# Mutating a minibinder against a MarR family regulator

The target is a MarR family DNA-binding transcriptional regulator from Agromyces.

Target sequence: MSSAEEPLLEADDWTFFDGFVGMHFELARELDRRLQDDVGISQPDYGVLLTLFRTPERRLRPGALGEMMGWEKSRVSHHLTRMASRGLIERIECDTDGRGSLIVMTRLGRLAFLRATREHGRDIRTLFLDVLEPDERRAIADASARVRARIRELREAAAG

Starting minibinder: MEELLKEFKDLIEKAPESEEAKQDARDFYELLMNTNGDKEFAGKLLEQTFEVQAEAIPSEEGLEKVKKVYEKIKKLLA

Predicted structure:
Amino acid sequence: MSSAEEPLLEADDWTFFDGFVGMHFELARELDRRLQDDVGISQPDYGVLLTLFRTPERRLRPGALGEMMGWEKSRVSHHLTRMASRGLIERIECDTDGRGSLIVMTRLGRLAFLRATREHGRDIRTLFLDVLEPDERRAIADASARVRARIRELREAAAG
Amino acid sequence: MEELLKEFKDLIEKAPESEEAKQDARDFYELLMNTNGDKEFAGKLLEQTFEVQAEAIPSEEGLEKVKKVYEKIKKLLA
Repeated sequence: MSSAEEPLLEADDWTFFDGFVGMHFELARELDRRLQDDVGISQPDYGVLLTLFRTPERRLRPGALGEMMGWEKSRVSHHLTRMASRGLIERIECDTDGRGSLIVMTRLGRLAFLRATREHGRDIRTLFLDVLEPDERRAIADASARVRARIRELREAAAG
Repeated sequence: MEELLKEFKDLIEKAPESEEAKQDARDFYELLMNTNGDKEFAGKLLEQTFEVQAEAIPSEEGLEKVKKVYEKIKKLLA
């Protein structure tokens, strides 16, 4: 009894996976290009703005923002500095204890967020949702959840 | 609620002088209409829309009209 005799993936498996990965990269690249063209921000920029927007006072310490984005400290620091230099966010002093800083959207950042939400939503609908039937959307959602759960399970087991 | 949101849209579209702000008003109204019953998201979106559009309104009278409708909608979303 030997599993080494069977290939890990067959031709149809490779065709499916290559199609999915190809679609993902093309979609992500087109969405980012359109967001940049229409609003002047990237998808990571939008992610920061959305994270701030969802916070009750629309302000966060850089560390908390990094945790919510799932970014390492160096990445969050670097990205926030670039967004600040472009006028989308700013650092303000924490009023309650005078320590550290809070990240807030500027007026330009708030406007960019609203415009990006409009355009990104339209593009997601046009490029992705509109070409899918309702049962295909449900199937993709269910399969995606299972794949994500398997990844988390295996990562937790390895950390254990 | 729909009637108040349409009144809000009409006011934030009419009061600014720039065509960019008028187009923003129309687009932000569409966002507000498509929140799928998520009142928290809709409330935050409404607040941020008011904040950015208020700065585009030159007259105090126009701003007060918009503010009155905004406050009514905010109260209904609370």

Nothing here was measured, and all structures and binding outcomes are computed predictions.

## 1. A56V

Q: Is the A56V variant predicted to gain or lose affinity compared with the starting binder?

A: It gains predicted affinity and becomes the working design, the reference for later variants. A56, in the binder's third helix, has no stable contact with the target, while valine just reaches target R107. The larger side chain may fill a little space at the edge of the interface, though so light a touch explains the gain only partly.

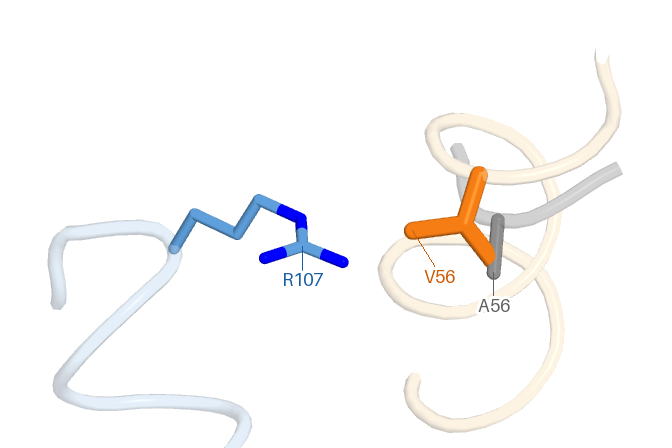
The A56V mutation beside target R107, with the old side chain in gray, the new one in orange and the target in blue. In every panel, a dashed line is a polar contact in that particular model; only those that persist from model to model count as bonds in the text.

## 2. E20D+K44N

Q: Does E20D+K44N bring about stronger predicted binding than that of the working design?

A: No, predicted binding roughly matches it, and neither mutation is kept. In helix 2, the shorter D20 loses the salt bridge that E20 makes with target R115. In helix 3, N44 still rests on target F53, but trades lysine's hydrogen bond to the target R54 backbone for packing and a hydrogen bond with target R58. Binder Q48 and E51 lose their polar links to R58, and Q48 also lets go of the target R110 backbone. The new contacts may offset these losses.

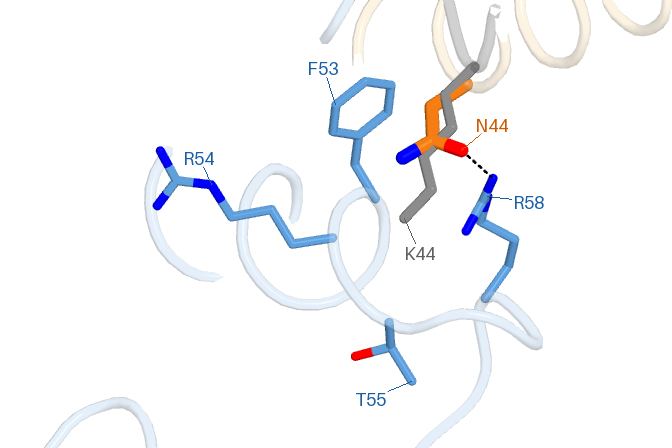
The K44N mutation with target F53, R54, T55 and R58.

## 3. F28D

Q: True or false: F28D strengthens modelled binding to the target.

A: False; modelled binding gets far weaker, and F28 stays. Its ring extends from helix 2 to lie against target L111, L114 and R115. With aspartate there, the binder cannot be placed reliably on the target. A small, charged side chain is probably a poor cover for two leucines, even with an arginine nearby.

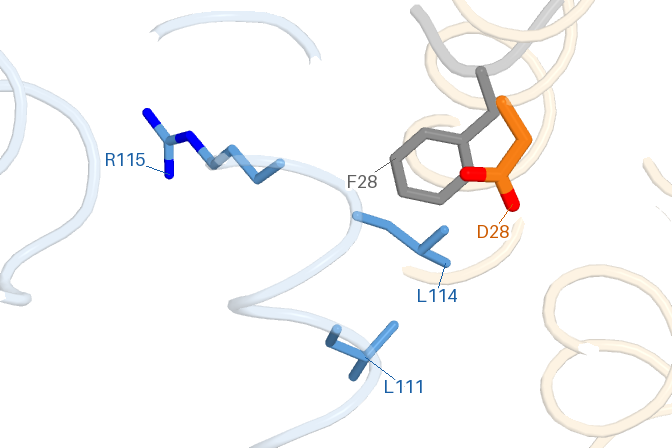
The F28D mutation with target L111, L114 and R115.

## 4. L31I+V52I

Q: Could you assess whether L31I+V52I makes a better or a worse predicted binder?

A: A much worse one in the prediction, so the pair is dropped. L31, in helix 2, sits against target T117. V52, in helix 3, meets target R110 and L111, and its backbone hydrogen-bonds to target R107. The variant has no dependable binding arrangement. Both mutations preserve hydrophobicity, so shape may be the trouble, but either could be responsible.

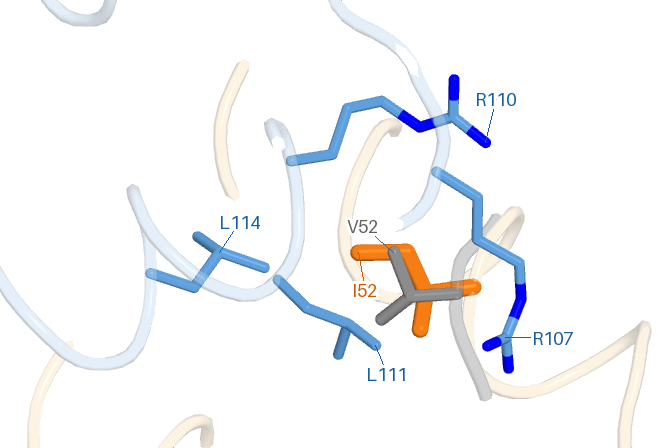
The V52I mutation with target R107, R110, L111 and L114.

## 5. L31K

Q: Is the L31K variant expected to gain or lose affinity relative to the working design?

A: It is expected to lose a great deal, and L31 is retained. Leucine's contact with target T117 gives way to a complex whose geometry is uncertain. The site likely depends on leucine's nonpolar shape, and lysine also brings positive charge close to target R118 and R122.

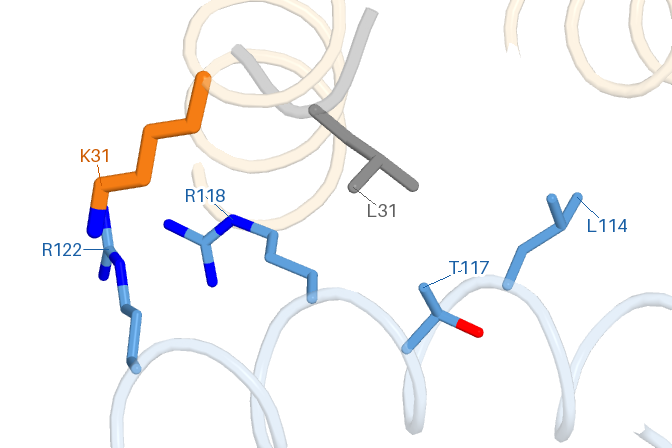
The L31K mutation, overlaid on the earlier design's pose, with target L114, T117, R118 and R122.

## 6. Q48M

Q: Does Q48M lead to stronger computed binding?

A: Yes, computed binding is stronger, and Q48M joins A56V in the working design. Q48, in helix 3, lies against target F53, R110 and L114, with hydrogen bonds to target R58 and the R110 backbone. Methionine gives up those bonds but keeps the packing and extends it to target R58, M105 and F113. A flexible, nonpolar chain appears to suit this largely hydrophobic pocket better than an amide does. Elsewhere, binder E55 gains a salt bridge to target R110, and binder D27 is no longer close to the like charge of target E119.

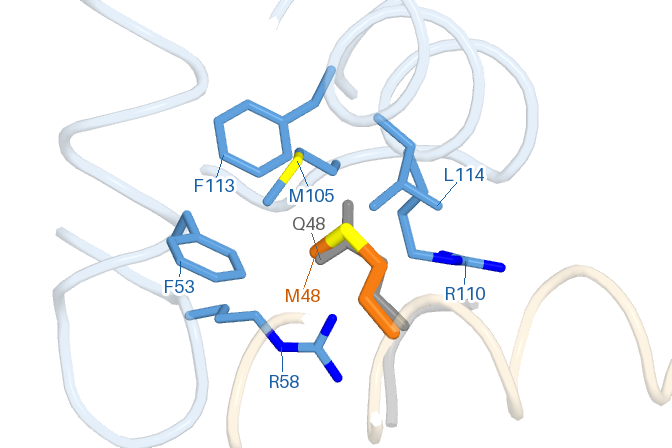
The Q48M mutation with target F53, R58, M105, R110, F113 and L114.

## 7. F28Y+E30R

Q: True or false: F28Y+E30R improves predicted binding.

A: False; predicted binding drops sharply, and both mutations are discarded. Y28 keeps the contact with target L114 but loses those with L111 and R115. Further along helix 2, E30 forms salt bridges with target R118 and R122, whereas R30 only grazes R118. The added hydroxyl may disturb the ring's fit and the reversed charge may repel the arginines, but their effects cannot be separated.

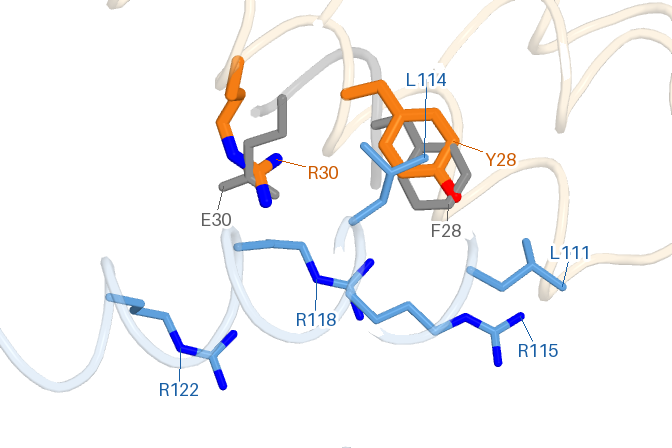
The F28Y+E30R mutations with target L111, L114, R115, R118 and R122.

## 8. P16V+N36L

Q: Would you expect P16V+N36L to make a better or a worse binder?

A: A better binder, according to the prediction, so both mutations enter the working design. The two positions lie in binder loops, and neither has lasting contact with the target before or after. The contacts therefore do not explain the gain. An effect on the binder's own fold is possible, and neither mutation can be credited alone.

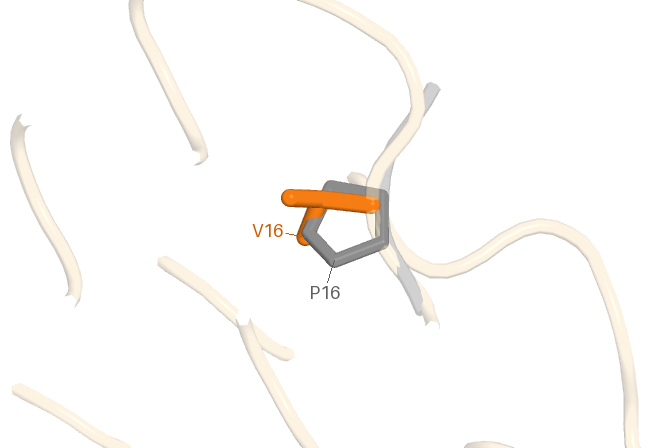
The P16V mutation, with no target residue near enough to be drawn.

## 9. E20Q

Q: Does the E20Q variant gain or lose predicted affinity?

A: Neither; predicted affinity is conserved, and the working design keeps E20. Glutamine still lies against target R115 but lacks the charge for a salt bridge. That bridge seems dispensable, perhaps because binder D24 also pairs with R115.

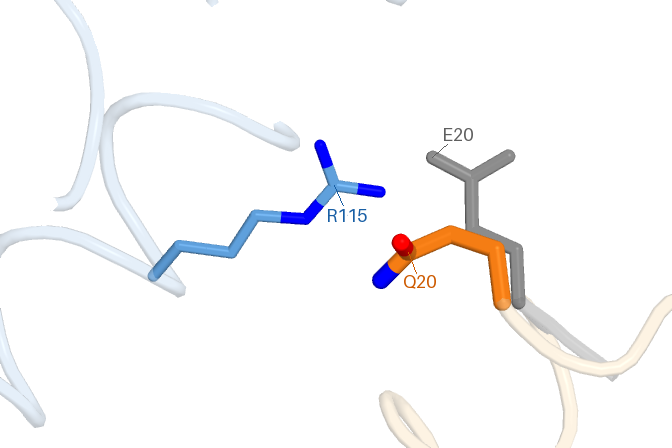
The E20Q mutation with target R115.

## 10. L45V

Q: Does L45V give stronger modelled binding than the working design?

A: No, modelled binding stays level, and the mutation is not adopted. L45, in helix 3, presses against target F53, while the shorter valine only brushes F53 and L114. Binder L31 picks up packing with target L114, which may make up the difference.

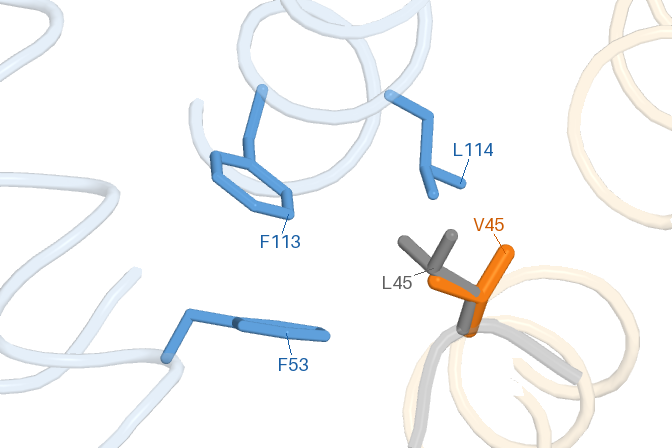
The L45V mutation with target F53, F113 and L114.

## 11. E51M

Q: True or false: E51M is predicted to strengthen binding.

A: False; predicted binding is far weaker, so E51 remains. From helix 3, this glutamate forms salt bridges with target R58 and R110, while methionine makes no persistent contact. The losses reach helix 2, where F28 leaves target L111 and R115, and E30 loses its bridge to target R118. The charge at position 51 may help hold the whole binder in place.

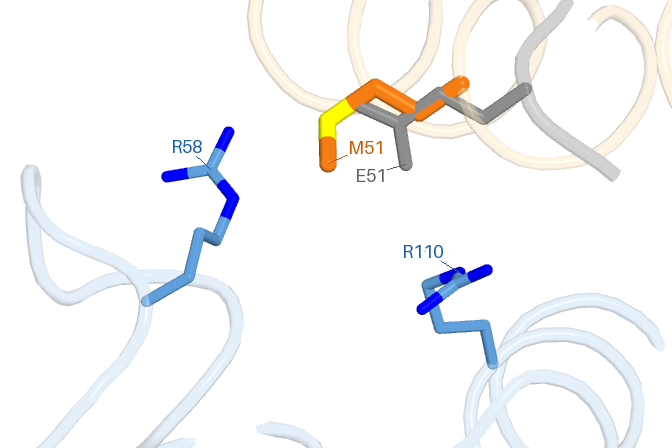
The E51M mutation with target R58 and R110.

## 12. F28V

Q: Can you judge whether F28V yields a better or a worse binder in the computed complex?

A: A worse predicted binder, and it is set aside. Valine keeps none of the ring's contacts with target L111, L114 and R115, and binder E51 loses its bridge to target R110. Hydrophobicity alone seems insufficient here, since the side chain also has to reach the target helix.

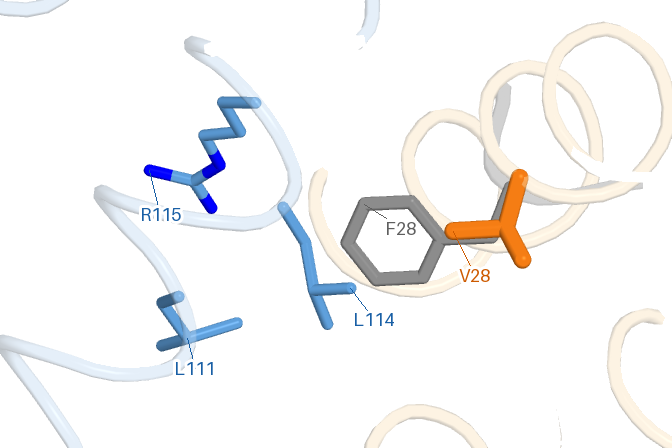
The F28V mutation with target L111, L114 and R115.

## 13. K44L+E51L

Q: Is affinity expected to rise or fall with K44L+E51L?

A: It is expected to fall steeply, and the working design stands. No convincing complex emerges. Leucine can supply neither the side-chain hydrogen bond from K44 to the target R54 backbone nor the salt bridges from E51 to target R58 and R110. Given the E51M result, losing the glutamate could be enough, and the share of K44L is unknown.

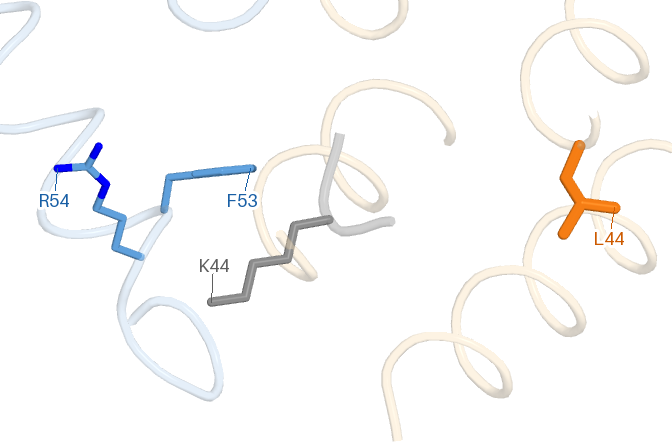
The K44L mutation, superimposed on the earlier design's pose, with target F53 and R54.

## 14. L31R+F41P

Q: Does L31R+F41P bring about tighter predicted binding?

A: No, predicted binding weakens greatly, and neither mutation is carried forward. In the working design, L31 nestles against target T117 and R118, and F41 in helix 3 meets target F53. The variant's position on the target is unresolved. Arginine may pose the same problem as lysine at 31, while proline removes an aromatic ring and can distort a helix. Either could account for the loss.

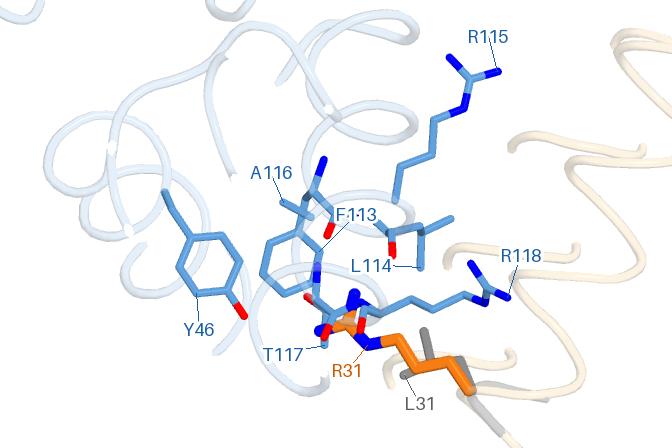
The L31R mutation, placed on the earlier design's pose, with target residues including L114, T117 and R118.

## 15. E20D

Q: True or false: E20D on its own strengthens computed binding.

A: False; computed binding is essentially unchanged, and E20 stays. Aspartate keeps the charge but is apparently too short to hold the salt bridge with target R115. As with E20Q, losing that bridge costs little.

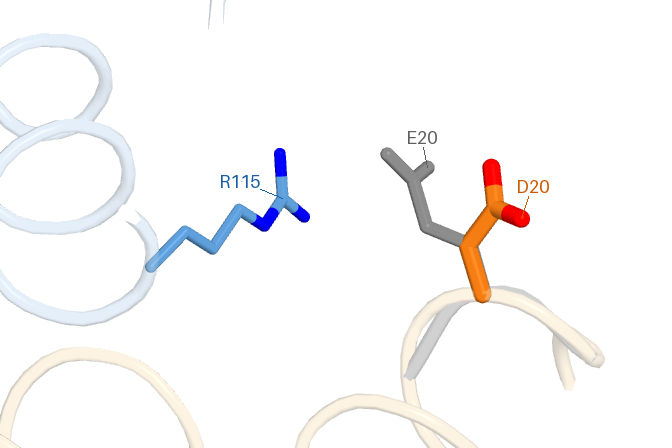
The E20D mutation with target R115.

## 16. E47N

Q: Could you assess whether E47N makes the predicted binder better or worse?

A: Neither; it stays comparable in the prediction and is not kept. At this helix 3 position, glutamate and asparagine both merely skim target R58. Unlike E51, E47 forms no salt bridge with it, which probably explains why its charge can go.

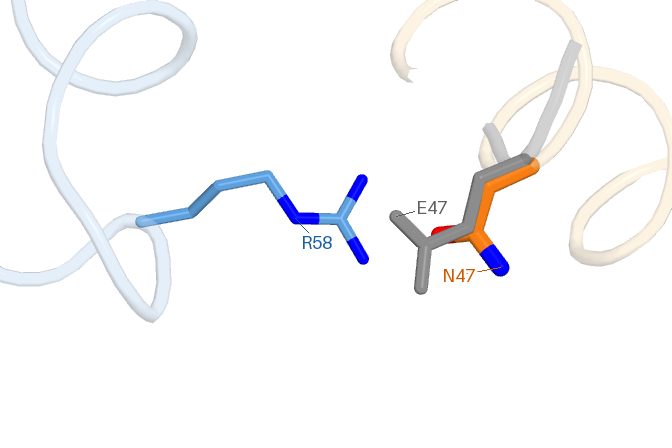
The E47N mutation with target R58.

## 17. L31H+E51Y

Q: Does the L31H+E51Y variant gain or lose modelled affinity?

A: It loses modelled affinity by a wide margin and is rejected. No trustworthy bound structure is found. Histidine puts a polar ring where leucine meets target T117 and R118, and tyrosine removes the charge that pairs with target R58 and R110. Single mutations at each position have already proved costly, so both may contribute.

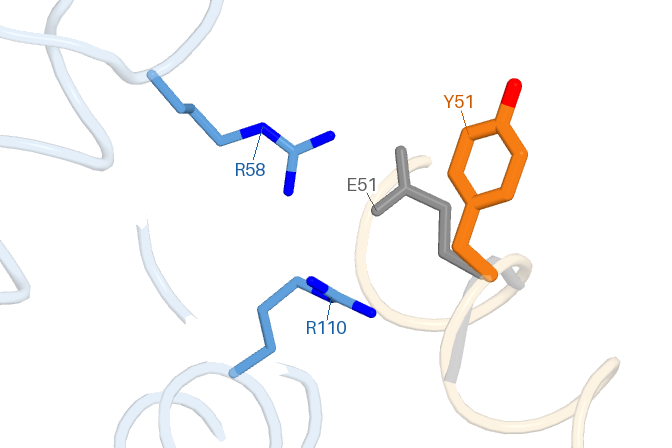
The E51Y mutation, laid over the earlier design's pose, with target R58 and R110.

## 18. D27N

Q: Is D27N predicted to produce stronger binding than the working design?

A: No, predicted binding is about equal, and D27 is left in place. In helix 2, aspartate leans on target R118 and forms a salt bridge with it. The similarly shaped asparagine keeps the packing and makes a hydrogen bond instead, which appears to be enough.

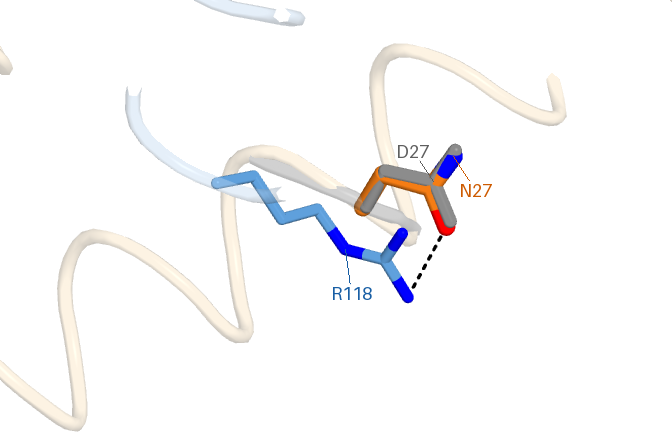
The D27N mutation with target R118.

## 19. E20I+K44R

Q: True or false: E20I+K44R strengthens predicted binding.

A: False; predicted binding hardly moves, and the working design is unaltered. I20 has only a glancing contact with target R115 in place of the salt bridge. R44 preserves lysine's packing on target F53 and its hydrogen bond to the R54 backbone, and adds one to the F53 backbone. Both positions seem tolerant, although opposing effects could be cancelling.

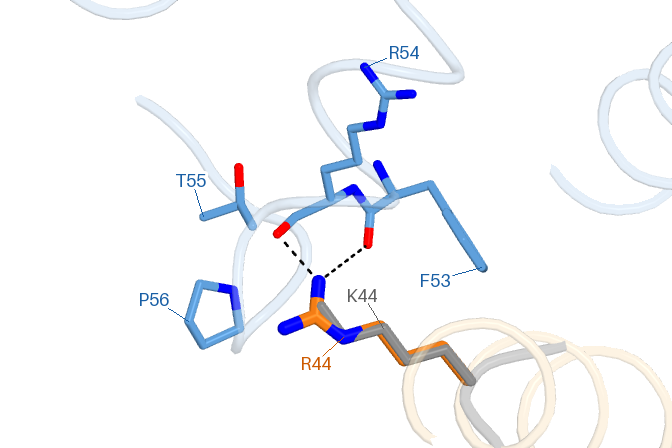
The K44R mutation with target F53, R54, T55 and P56.

## The final design and what the target wants

The best design carries P16V+N36L+Q48M+A56V. It is predicted to bind far better than the starting binder, with a confidently modelled interface.

Final sequence: MEELLKEFKDLIEKAVESEEAKQDARDFYELLMNTLGDKEFAGKLLEMTFEVQAEVIPSEEGLEKVKKVYEKIKKLLA

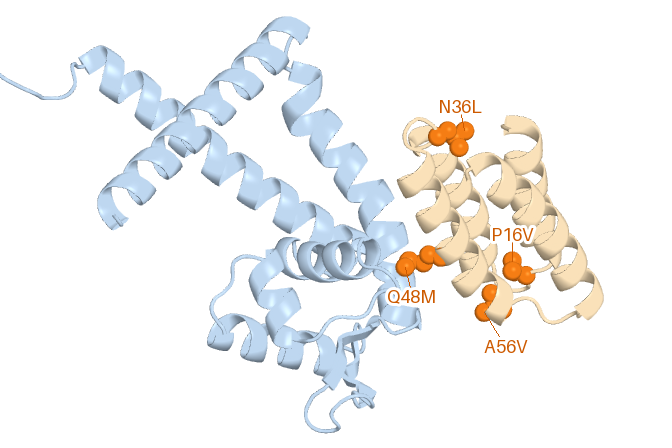
The final complex, with the target in pale blue, the binder in pale orange and the side chains that differ from the start as orange spheres.

The predictions favor a nonpolar center on binder helices 2 and 3, bordered by acidic side chains facing the target's arginines. The center calls for phenylalanine at 28 against target L111, L114 and R115, leucine at 31 against target T117 and R118, and methionine at 48 in the pocket around target F53, M105 and F113. Binder F41 and V52 add packing, but are never mutated alone. Valine is favored over alanine at 56, and the loop pair V16 and L36 helps for reasons the contacts do not reveal.

Among the acidic positions mutated singly, E51 matters most, pairing with target R58 and R110. Binder D24, E30 and E55 also form salt bridges, though their individual worth is untested. Positions 20, 27, 44, 45 and 47 accept at least some substitutions with little predicted change.

The predictions argue against a small or charged side chain at 28, a positive charge at 31, and a hydrophobic replacement for the glutamate at 51.